Interviewer: Which surface of the target does this binder cover? The target is a TIGR04255 family protein from Burkholderiaceae, possibly just one domain of it, and the binder is a minibinder of 92 residues.
Target sequence: MKLPKRLTSEPVLEAIFEIRFRARTPVASILPGVLFTKLKAERVEQLPAANLPELSRQADPIFRVLAVQKVHWDTFFILIGDESLAIGCKLPYPGWTKFGAAIGDVLTAVADTNLIEAVSRYSIKYINLLETDNSADALSKLNLEIKVGDGSQENINFQLRVELAHNKFISVVHAIASANAQLADTSISKSGTIIDIDTIFNCESEIPFGEFLAQSSDLAKEIHEANKTLFFQCLKSKTIESLGAEYE
Starting binder sequence: MKKEDYNKVGVIADGVPDEIIEKALEAAAKKGEVLIALDAPYEEAANSIVNYAPKDEPLPEYAGFILVRDKNGKPKAHLFLLTPEGAKEVKR

The predicted pose of the binder on its target:
Amino acid sequence: MKLPKRLTSEPVLEAIFEIRFRARTPVASILPGVLFTKLKAERVEQLPAANLPELSRQADPIFRVLAVQKVHWDTFFILIGDESLAIGCKLPYPGWTKFGAAIGDVLTAVADTNLIEAVSRYSIKYINLLETDNSADALSKLNLEIKVGDGSQENINFQLRVELAHNKFISVVHAIASANAQLADTSISKSGTIIDIDTIFNCESEIPFGEFLAQSSDLAKEIHEANKTLFFQCLKSKTIESLGAEYE
Amino acid sequence: MKKEDYNKVGVIADGVPDEIIEKALEAAAKKGEVLIALDAPYEEAANSIVNYAPKDEPLPEYAGFILVRDKNGKPKAHLFLLTPEGAKEVKR
């Protein structure tokens, strides 16, 4: 399948690259200031999870990866938990060339601190919304067939979650025929079909951070291409055309 | 939020007066913070910045934490997503 280079009607609502790691110390109190200075960021924002006492956060692994600080930088933002770091795009989505470069810049800035010892997981997540006034239209746009009982049904209002293994990755796909979406920190709301794909690599053994950094451009490109391929495989050819697909 | 609503949302708080828990939940709801999309395991959706729900369901509007003690006095924290319809504990 040949993938578009760009879409003139951009459906991306969210694009986030994340690493999870082991560090010499919980990093959420340190990295925001370092990144603010090194990247000449605009501001640092405390997130709600920062109100949880540190002992309570450290007692549960899920809270150690929950972001507690957000750094606003150029057209990007950085989410920082004690064992997690994510780089995301502000809208409008700037495209992979700029996003991939931003990932590299953040990882390099983090590496200079020598705080992160090894990476245990990395992922890239895209949330796309296909705008529509008519929820009954969702299956006509997607490579998705739903059969309940002995026959197919038209105009199905569905919501599904599936986990798909492909290449070395697991992708978690959420698809909702008719959804309302609200962008964080705004009053902007949109309605349509949601396709939310989180493509994940769980390291069987931790990757030393120096080794991860040396490969990070190739690893990020690889996981991005896997996510992008799966997204376009979820769409019918006419839907791809309707988004204004350009192959050069 | 009434005392009986605590049981509906799965809050168990030994040694903390129900009035204090009720006020903490009300205070969290008033902060107007939204943290996580609801239909993913908490870990998978922990750091999303887009809030979405099926058209006929309310968007989550608030997030908050409440610190409680178990029967042995050990502190535990619970994450809740609050909507106009009620509170939903985010489970592991």

Designer: The surface combines a helical stretch with the strands beside it. On the target, A49, L52, A59, I62 and F63 give the helical part a mostly greasy face, broken by polar N51 and S56 and charged R57 and D60. The strands add greasy L13, F77, I127, I176 and I194, with charged E14, R161, E163 and D196 among them. A binder therefore has to cover oily ground without burying a charge or a polar group that has no partner. Everything here, poses and changes in binding alike, comes out of computation; none of it has been measured at the bench.

Interviewer: Round one is E33H, Y52L and L59R. Is this variant a weaker or stronger partner for the target?

Designer: E33 is on the binder's strand 2, Y52 on strand 3 and L59 in a loop. The model can't place the starting binder reliably, so their old contacts are unknown. Weaker, it appears from the prediction, and the baseline stays. The variant has no dependable pose either, so the contacts offer no reason.

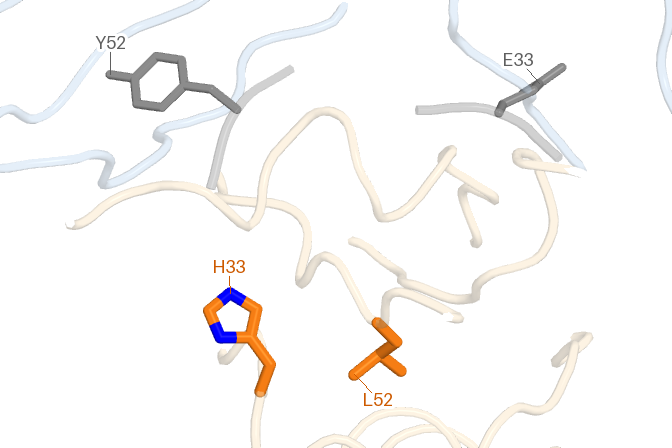
Close-up of Y52L and E33H, with old side chains gray, new ones orange and target residues in blue wherever they are near enough to draw, which none is here; the old binder is laid onto the new pose. Dashes in these pictures mark polar contacts in a single prediction; some don't hold up in repeat predictions, and the text doesn't count them.

Interviewer: Round two is E33M, L59A and L79V. Describe the change in predicted affinity.

Designer: L79 is on strand 5. With the baseline still unplaced, nobody can say what these three residues touch. Predicted affinity falls, and the baseline is unchanged. The new side chains can't be assigned contacts, so the cause stays open.

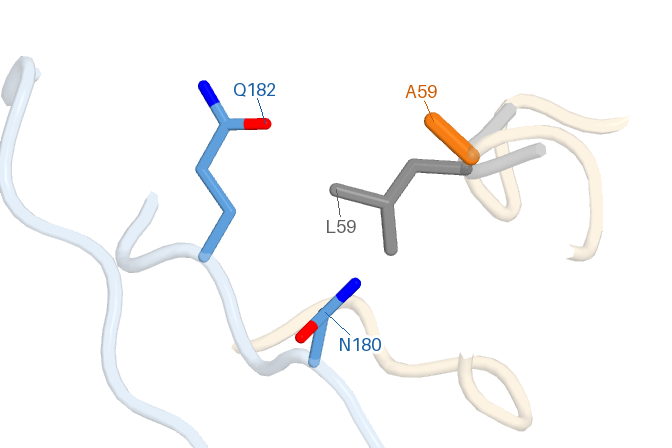
Close-up of L59A, with the target's N180 and Q182 drawn.

Interviewer: I'm tempted to drop round three, E33W, A46M and V50Y, from the panel. Would that mean missing a better binder?

Designer: A46 is on helix 3 and V50 on strand 3, and again the old contacts can't be read. No, drop it; binding is predicted to decline. All three new side chains are large, but without a trustworthy pose I can't say whether size is the problem.

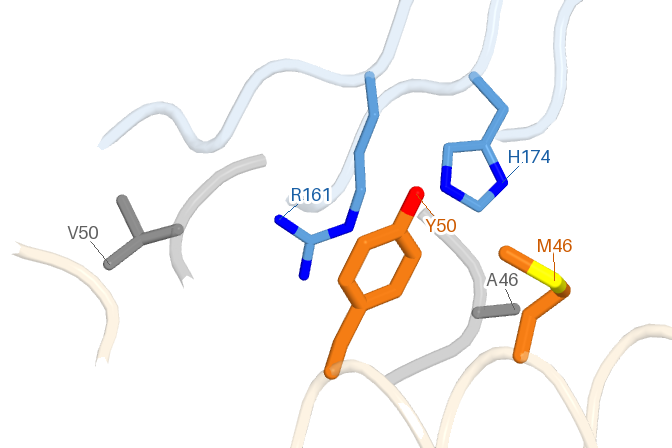
Close-up of V50Y and A46M, with the target's R161 and H174 drawn and the old binder laid onto the new pose.

Interviewer: Round four is I36Q, E43T and A77V. Is this a weaker or stronger partner?

Designer: I36 is on strand 2, E43 on helix 3 and A77 on strand 5, their old contacts still unknown. Much stronger, according to the model, which now settles on a confident pose. Q36 lies against the target's L52, P53 and S56 and hydrogen-bonds to S56. T43 rests on A184. V77 sits against D60, I62 and F63, and its backbone hydrogen-bonds to D60. A polar amide plausibly suits S56, but the three mutations came together, so none earns the credit alone. All three join the baseline.

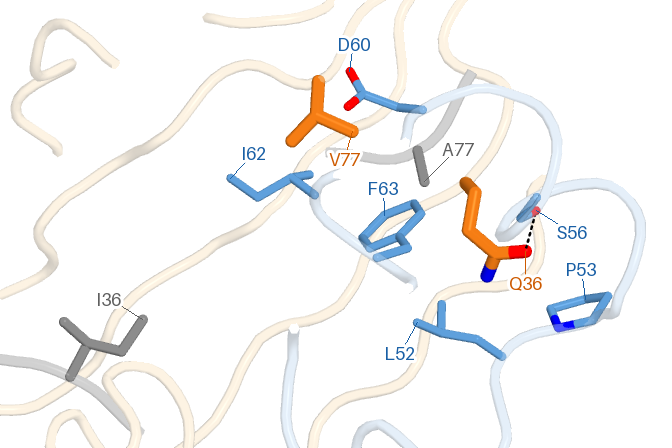
Close-up of A77V and I36Q, with the target's L52, P53, S56, D60, I62 and F63 drawn and the old binder laid onto the new pose.

Interviewer: Round five is I12L, K55R and D56V. Describe the change in predicted affinity.

Designer: I12, on strand 1, rests on the target's N51 and L52. K55, in a loop, lies against S178 and pairs with it backbone to backbone. D56, next to it, has no lasting contact. Predicted affinity falls sharply, and the confident pose is lost, so the baseline stands. L12 and R55 keep the general character of what they replace, so the old contacts don't explain so large a drop.

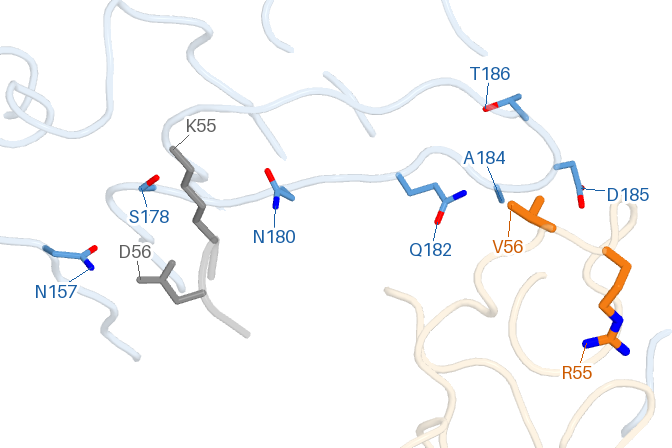
Close-up of K55R and D56V, with the target's N157, S178, N180, Q182, A184, D185 and T186 drawn and the variant laid onto the earlier design's pose.

Interviewer: Round six is L38M, A45V and N47H. If I drop it, do I miss a better binder?

Designer: L38, on strand 2, covers the target's P48, A49 and L52. A45, on helix 3, only grazes L66. N47, in a loop, lies against L79, and its side chain hydrogen-bonds to the backbone of V65 and A67. No, drop it; predicted binding declines. M38 loses A49, V45 still only grazes L66, and H47 gains packing on L66 and A67 but keeps just the A67 hydrogen bond. Nearby, I49 now meets L91, while V50's backbone loses its hydrogen bond to the target's E14. The lost hydrogen bonds may explain the decline. The baseline is unchanged.

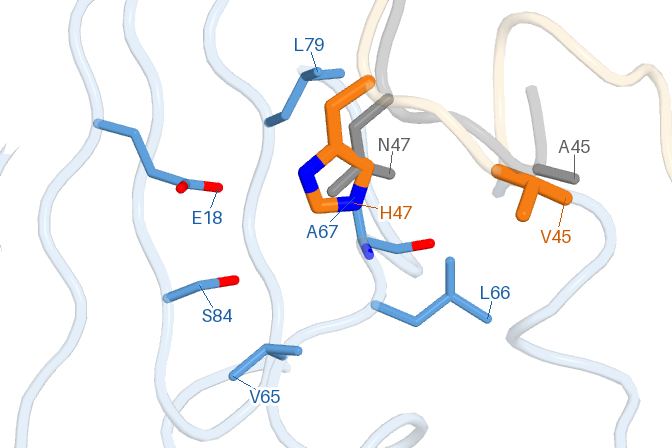
Close-up of N47H and A45V, with the target's E18, V65, L66, A67, L79 and S84 drawn.

Interviewer: Round seven is I12Q, Q36L and I49H. Weaker or stronger?

Designer: I12 and Q36 have the contacts I've described. I49, in a loop, sits against the target's E14 and F77, and its backbone hydrogen-bonds to E14 and pairs with A184. Weaker, it appears from the model, so the baseline holds. Q12 touches nothing steadily, and L36 just skims N51 and L52. H49 keeps I49's contacts and adds a side-chain hydrogen bond to the backbone of L13. V50 gains packing on E14 and L183, and K55 on A179, while L38 loses P48. One likely factor is that leucine's side chain can't replace the hydrogen bond to S56.

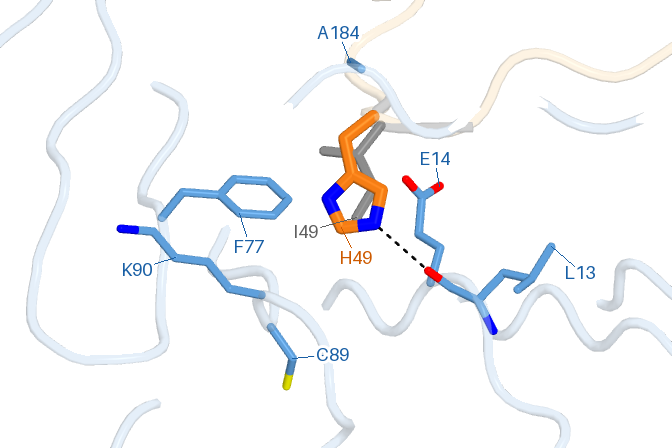
Close-up of I49H, with the target's L13, E14, F77, C89, K90 and A184 drawn.

Interviewer: Round eight is S48A, P54F and E57Q. Describe the change in predicted affinity.

Designer: S48, in a loop, hydrogen-bonds to the target's E14. P54, on strand 3, lies against I176. E57, in a loop, hydrogen-bonds to Q159. Predicted affinity falls a long way, the pose is no longer reliable, and the baseline stays. Alanine's side chain can't make the hydrogen bond that serine makes to E14, which may contribute, though the three mutations can't be separated.

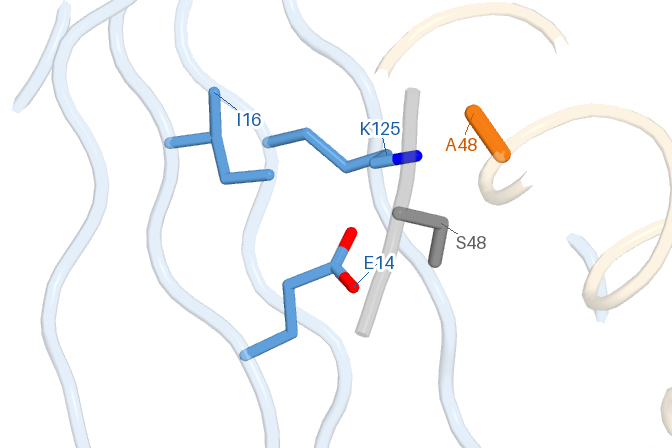
Close-up of S48A, with the target's E14, I16 and K125 drawn and the variant laid onto the earlier design's pose.

Interviewer: I'm tempted to drop round nine as well: I49L, V50K and F65I. Would I miss a better binder?

Designer: I49 has its contacts with E14, F77 and A184. V50 rests on the target's L13, and its backbone hydrogen-bonds to E14. F65, on strand 4, covers I62, F63 and L66. No, drop it; binding is predicted to decline steeply, with the pose lost and the baseline unchanged. K50 would bring a charge to the spot where valine meets greasy L13, a plausible part of the trouble.

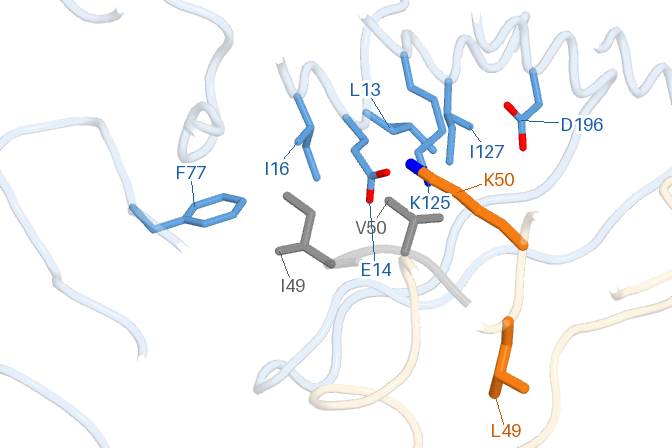
Close-up of I49L and V50K, with the target's L13, E14, I16, F77, K125, I127 and D196 drawn and the variant laid onto the earlier design's pose.

Interviewer: Round ten is I49S, F65M and L67N. Weaker or stronger?

Designer: I49 and F65 are as before. L67, on strand 4, lies against the target's S56 and A59. Far weaker, by the model's reckoning, and again without a dependable pose. The baseline stays. S49 and N67 swap greasy side chains for polar ones, which may cost packing, but the mutations weren't tested apart.

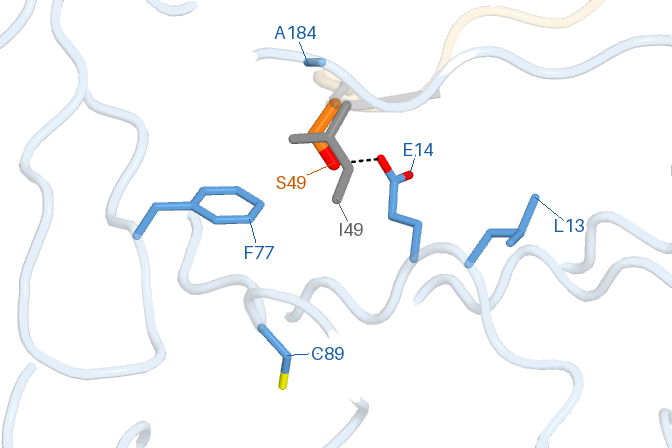
Close-up of I49S, with the target's L13, E14, F77, C89 and A184 drawn.

Interviewer: Round eleven is E57H, L67K and L79F. Describe the change in predicted affinity.

Designer: E57 hydrogen-bonds to the target's Q159, L67 rests on S56 and A59, and L79, on strand 5, touches I62. Predicted affinity drops heavily, the pose goes, and the baseline is kept. K67 would set a charge where leucine offers greasy contact, which is a reasonable suspect but not an isolated one.

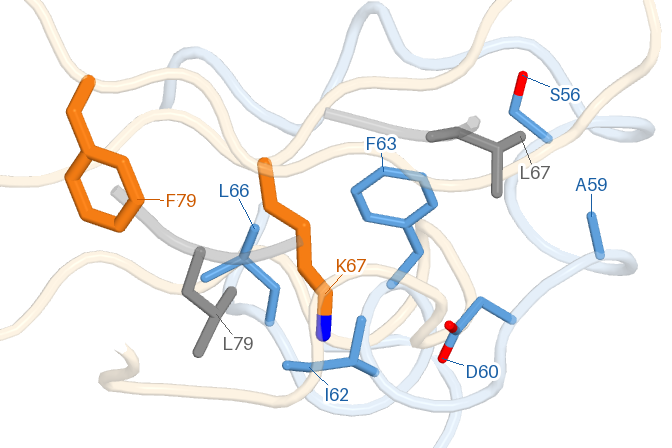
Close-up of L67K and L79F, with the target's S56, A59, D60, I62, F63 and L66 drawn and the variant laid onto the earlier design's pose.

Interviewer: Round twelve is I12A, A46E and F65N. Should I drop it, or would I miss a better binder?

Designer: I12 rests on the target's N51 and L52, A46 has no steady contact, and F65 covers I62, F63 and L66. Yes, keep it; it is predicted to bind better. Yet the direct contacts shrink: A12 keeps only N51, N65 keeps only L66, and E46 touches nothing steadily. Elsewhere, Q36 and L67 both gain F63. Against that, N47 loses its hydrogen bond to V65's backbone, R92 loses a salt bridge with D60, and K91 comes near the like charge of R161. These contacts don't clearly explain the gain. All three mutations enter the baseline.

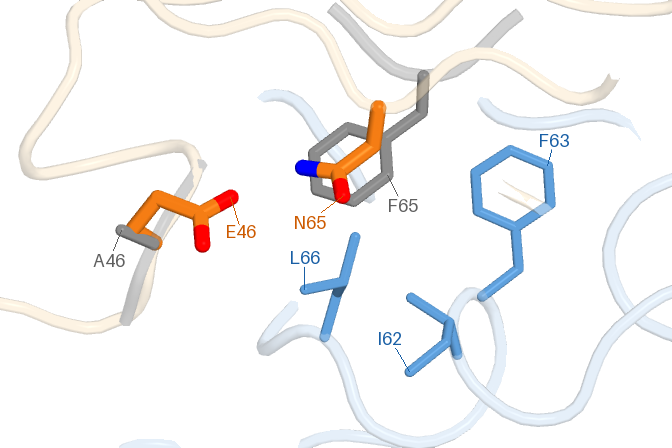
Close-up of F65N and A46E, with the target's I62, F63 and L66 drawn.

Interviewer: Round thirteen is D14E, Y42K and P75E. Weaker or stronger?

Designer: The binder's D14, in a loop, lies against the target's P48. Y42, on helix 3, has no steady contact, and P75, on strand 5, lightly brushes A59 and D60. Stronger, the prediction says. The binder's E14 now hydrogen-bonds to the target's N51, while K42 and E75 touch nothing steadily. The binder's E44 gains L47, L67 gains D60, and N47 regains V65's backbone but loses L79. Glutamate is longer than aspartate, which may help it reach N51. The baseline takes on all three.

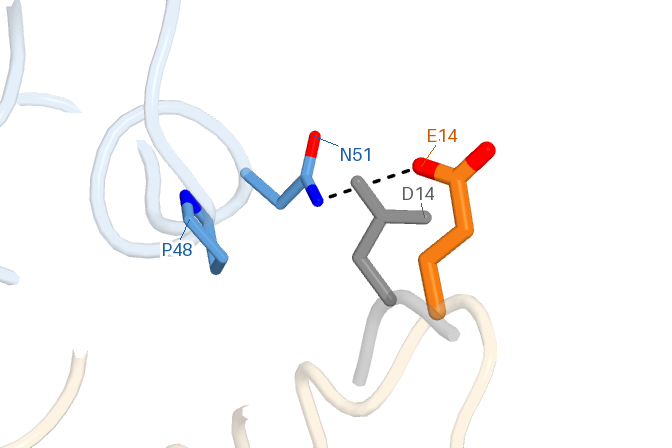
Close-up of D14E, with the target's P48 and N51 drawn.

Interviewer: Round fourteen is Q36I, I49P and N65F. Describe the change in predicted affinity.

Designer: Q36 now covers the target's L52, S56 and F63, and its side chain hydrogen-bonds to S56's backbone. I49 is unchanged, and N65 rests on L66. Predicted affinity falls, and the baseline stays. I36 keeps S56 and F63 but loses L52 and the hydrogen bond. P49 keeps its packing and the A184 pairing but loses the backbone hydrogen bond to the target's E14, as does V50. F65 regains I62 and F63. The missing hydrogen bonds probably outweigh that extra greasy contact.

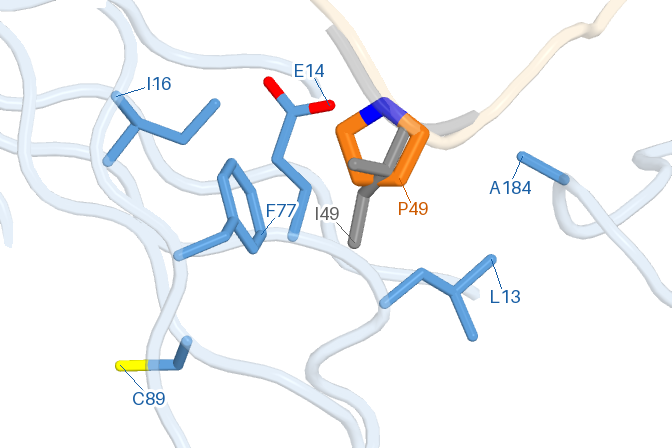
Close-up of I49P, with the target's L13, E14, I16, F77, C89 and A184 drawn.

Interviewer: Round fifteen is E44L, N51L and R92E. Do I lose a better binder by dropping it?

Designer: The binder's E44, on helix 3, rests on the target's L47 and P48, close to the like charge of E45. The binder's N51, on strand 3, pairs backbone to backbone with Q182. R92, in a loop near the end of the chain, lies against I62, and its backbone hydrogen-bonds to R161. No, drop it; predicted binding declines severely, the pose is lost, and the baseline holds. The contacts leave this unexplained: L44 would even remove a like-charge neighbor.

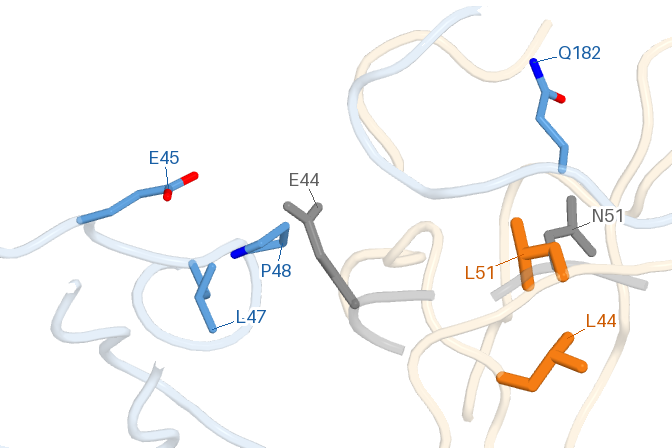
Close-up of E44L and N51L, with the target's E45, L47, P48 and Q182 drawn and the variant laid onto the earlier design's pose.

Interviewer: Round sixteen is E44L again, now with Y52E and P54Q. Weaker or stronger?

Designer: Y52, on strand 3, nestles among the target's I127, I176, A181, I194 and D196 and hydrogen-bonds to D196. P54 covers Q159 and I176. Much weaker, the model suggests, with no reliable pose and no change to the baseline. E52 would replace an aromatic ring in greasy surroundings with a negative charge near D196, a likely reason, though the other mutations may share the blame.

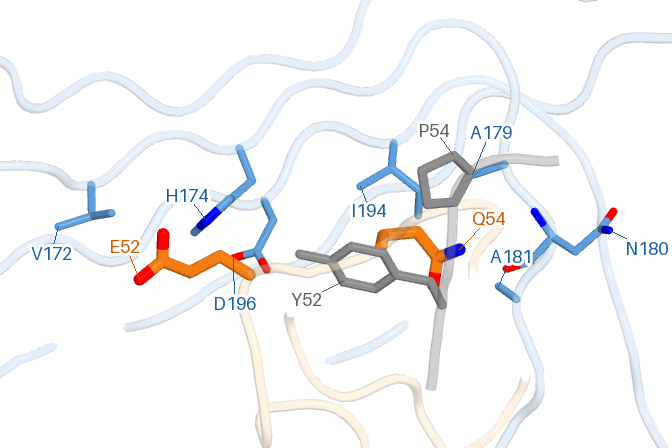
Close-up of Y52E and P54Q, with the target's V172, H174, A179, N180, A181, I194 and D196 drawn and the variant laid onto the earlier design's pose.

Interviewer: Round seventeen is E14D, Q36I and V77A. Describe the change in predicted affinity.

Designer: The binder's E14 hydrogen-bonds to the target's N51, Q36 serves L52, S56 and F63, and V77 covers D60, I62 and F63. Predicted affinity plunges, the pose goes, and the baseline remains. D14 and I36 have each appeared in a confident pose before, so V77A, which trims greasy surface, draws suspicion. That isn't proof, because the three came together.

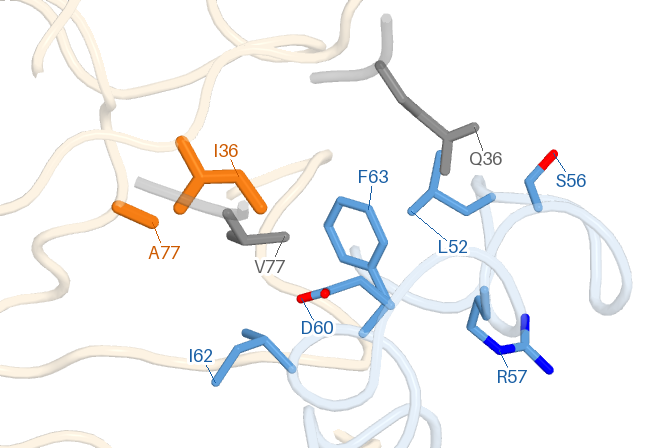
Close-up of Q36I and V77A, with the target's L52, S56, R57, D60, I62 and F63 drawn and the variant laid onto the earlier design's pose.

Interviewer: Round eighteen is I49M, L59Y and R92S. Keep or drop?

Designer: I49 still meets the target's E14, F77 and A184, L59 hardly reaches N180 and Q182, and R92 has its contacts with I62 and R161. Drop it; binding is predicted to decline badly, and the pose is lost. M49 is still greasy, so the contacts give no clear reason. The baseline is unchanged.

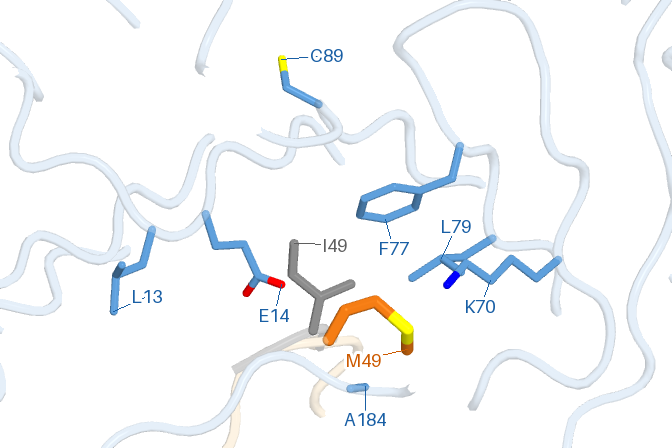
Close-up of I49M, with the target's L13, E14, K70, F77, L79, C89 and A184 drawn.

Interviewer: So which design is the best overall?

Designer: The one from round thirteen, carrying I36Q, E43T, A77V, I12A, A46E, F65N, D14E, Y42K and P75E. It is predicted to be far better than the start.
Final binder sequence: MKKEDYNKVGVAAEGVPDEIIEKALEAAAKKGEVLQALDAPKTEAENSIVNYAPKDEPLPEYAGNILVRDKNGKEKVHLFLLTPEGAKEVKR

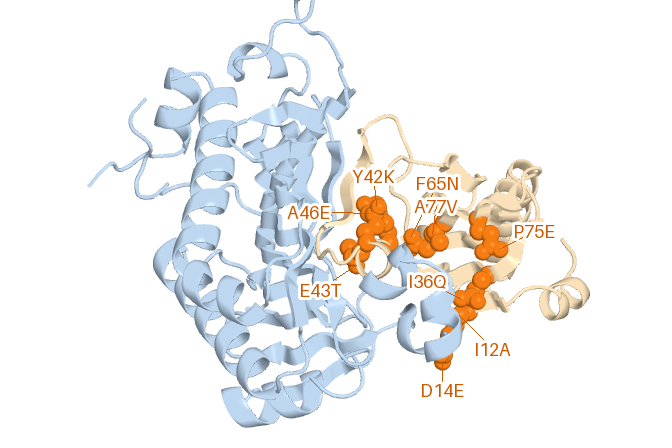
The whole final complex, with the target pale blue, the binder pale orange and the side chains that differ from the start shown as orange spheres.

Interviewer: What does this target want from a binder?

Designer: The predictions favor a strand that pairs with the target's own edge. Binder residues I49, N51, A53 and K55 pair backbone to backbone with A184, Q182, N180 and S178. Within that stretch, Y52 looks suited to an aromatic that can also hydrogen-bond to D196; leucine and glutamate there both sit in losing variants. V50 and P54 offer compact greasy contact to L13 and I176. At 49, histidine, leucine, serine, proline and methionine all come with losses, so isoleucine is the safer choice, though none was tested alone.

Against the helical part, the predictions favor a polar side chain at 36 that can hydrogen-bond to S56, glutamate at 14 for N51, and greasy side chains at 38, 67 and 77. N47 is worth keeping for its hydrogen bonds to the backbone of V65 and A67. More grease isn't always better: the gains came with alanine at 12 and asparagine at 65, for reasons the contacts leave unclear.

What to avoid, on these predictions, is a charge at 50 or 67, a negative charge at 52 beside D196, and a purely greasy side chain at 36. Because every round changed three residues at once, each lesson is a lead to test one mutation at a time.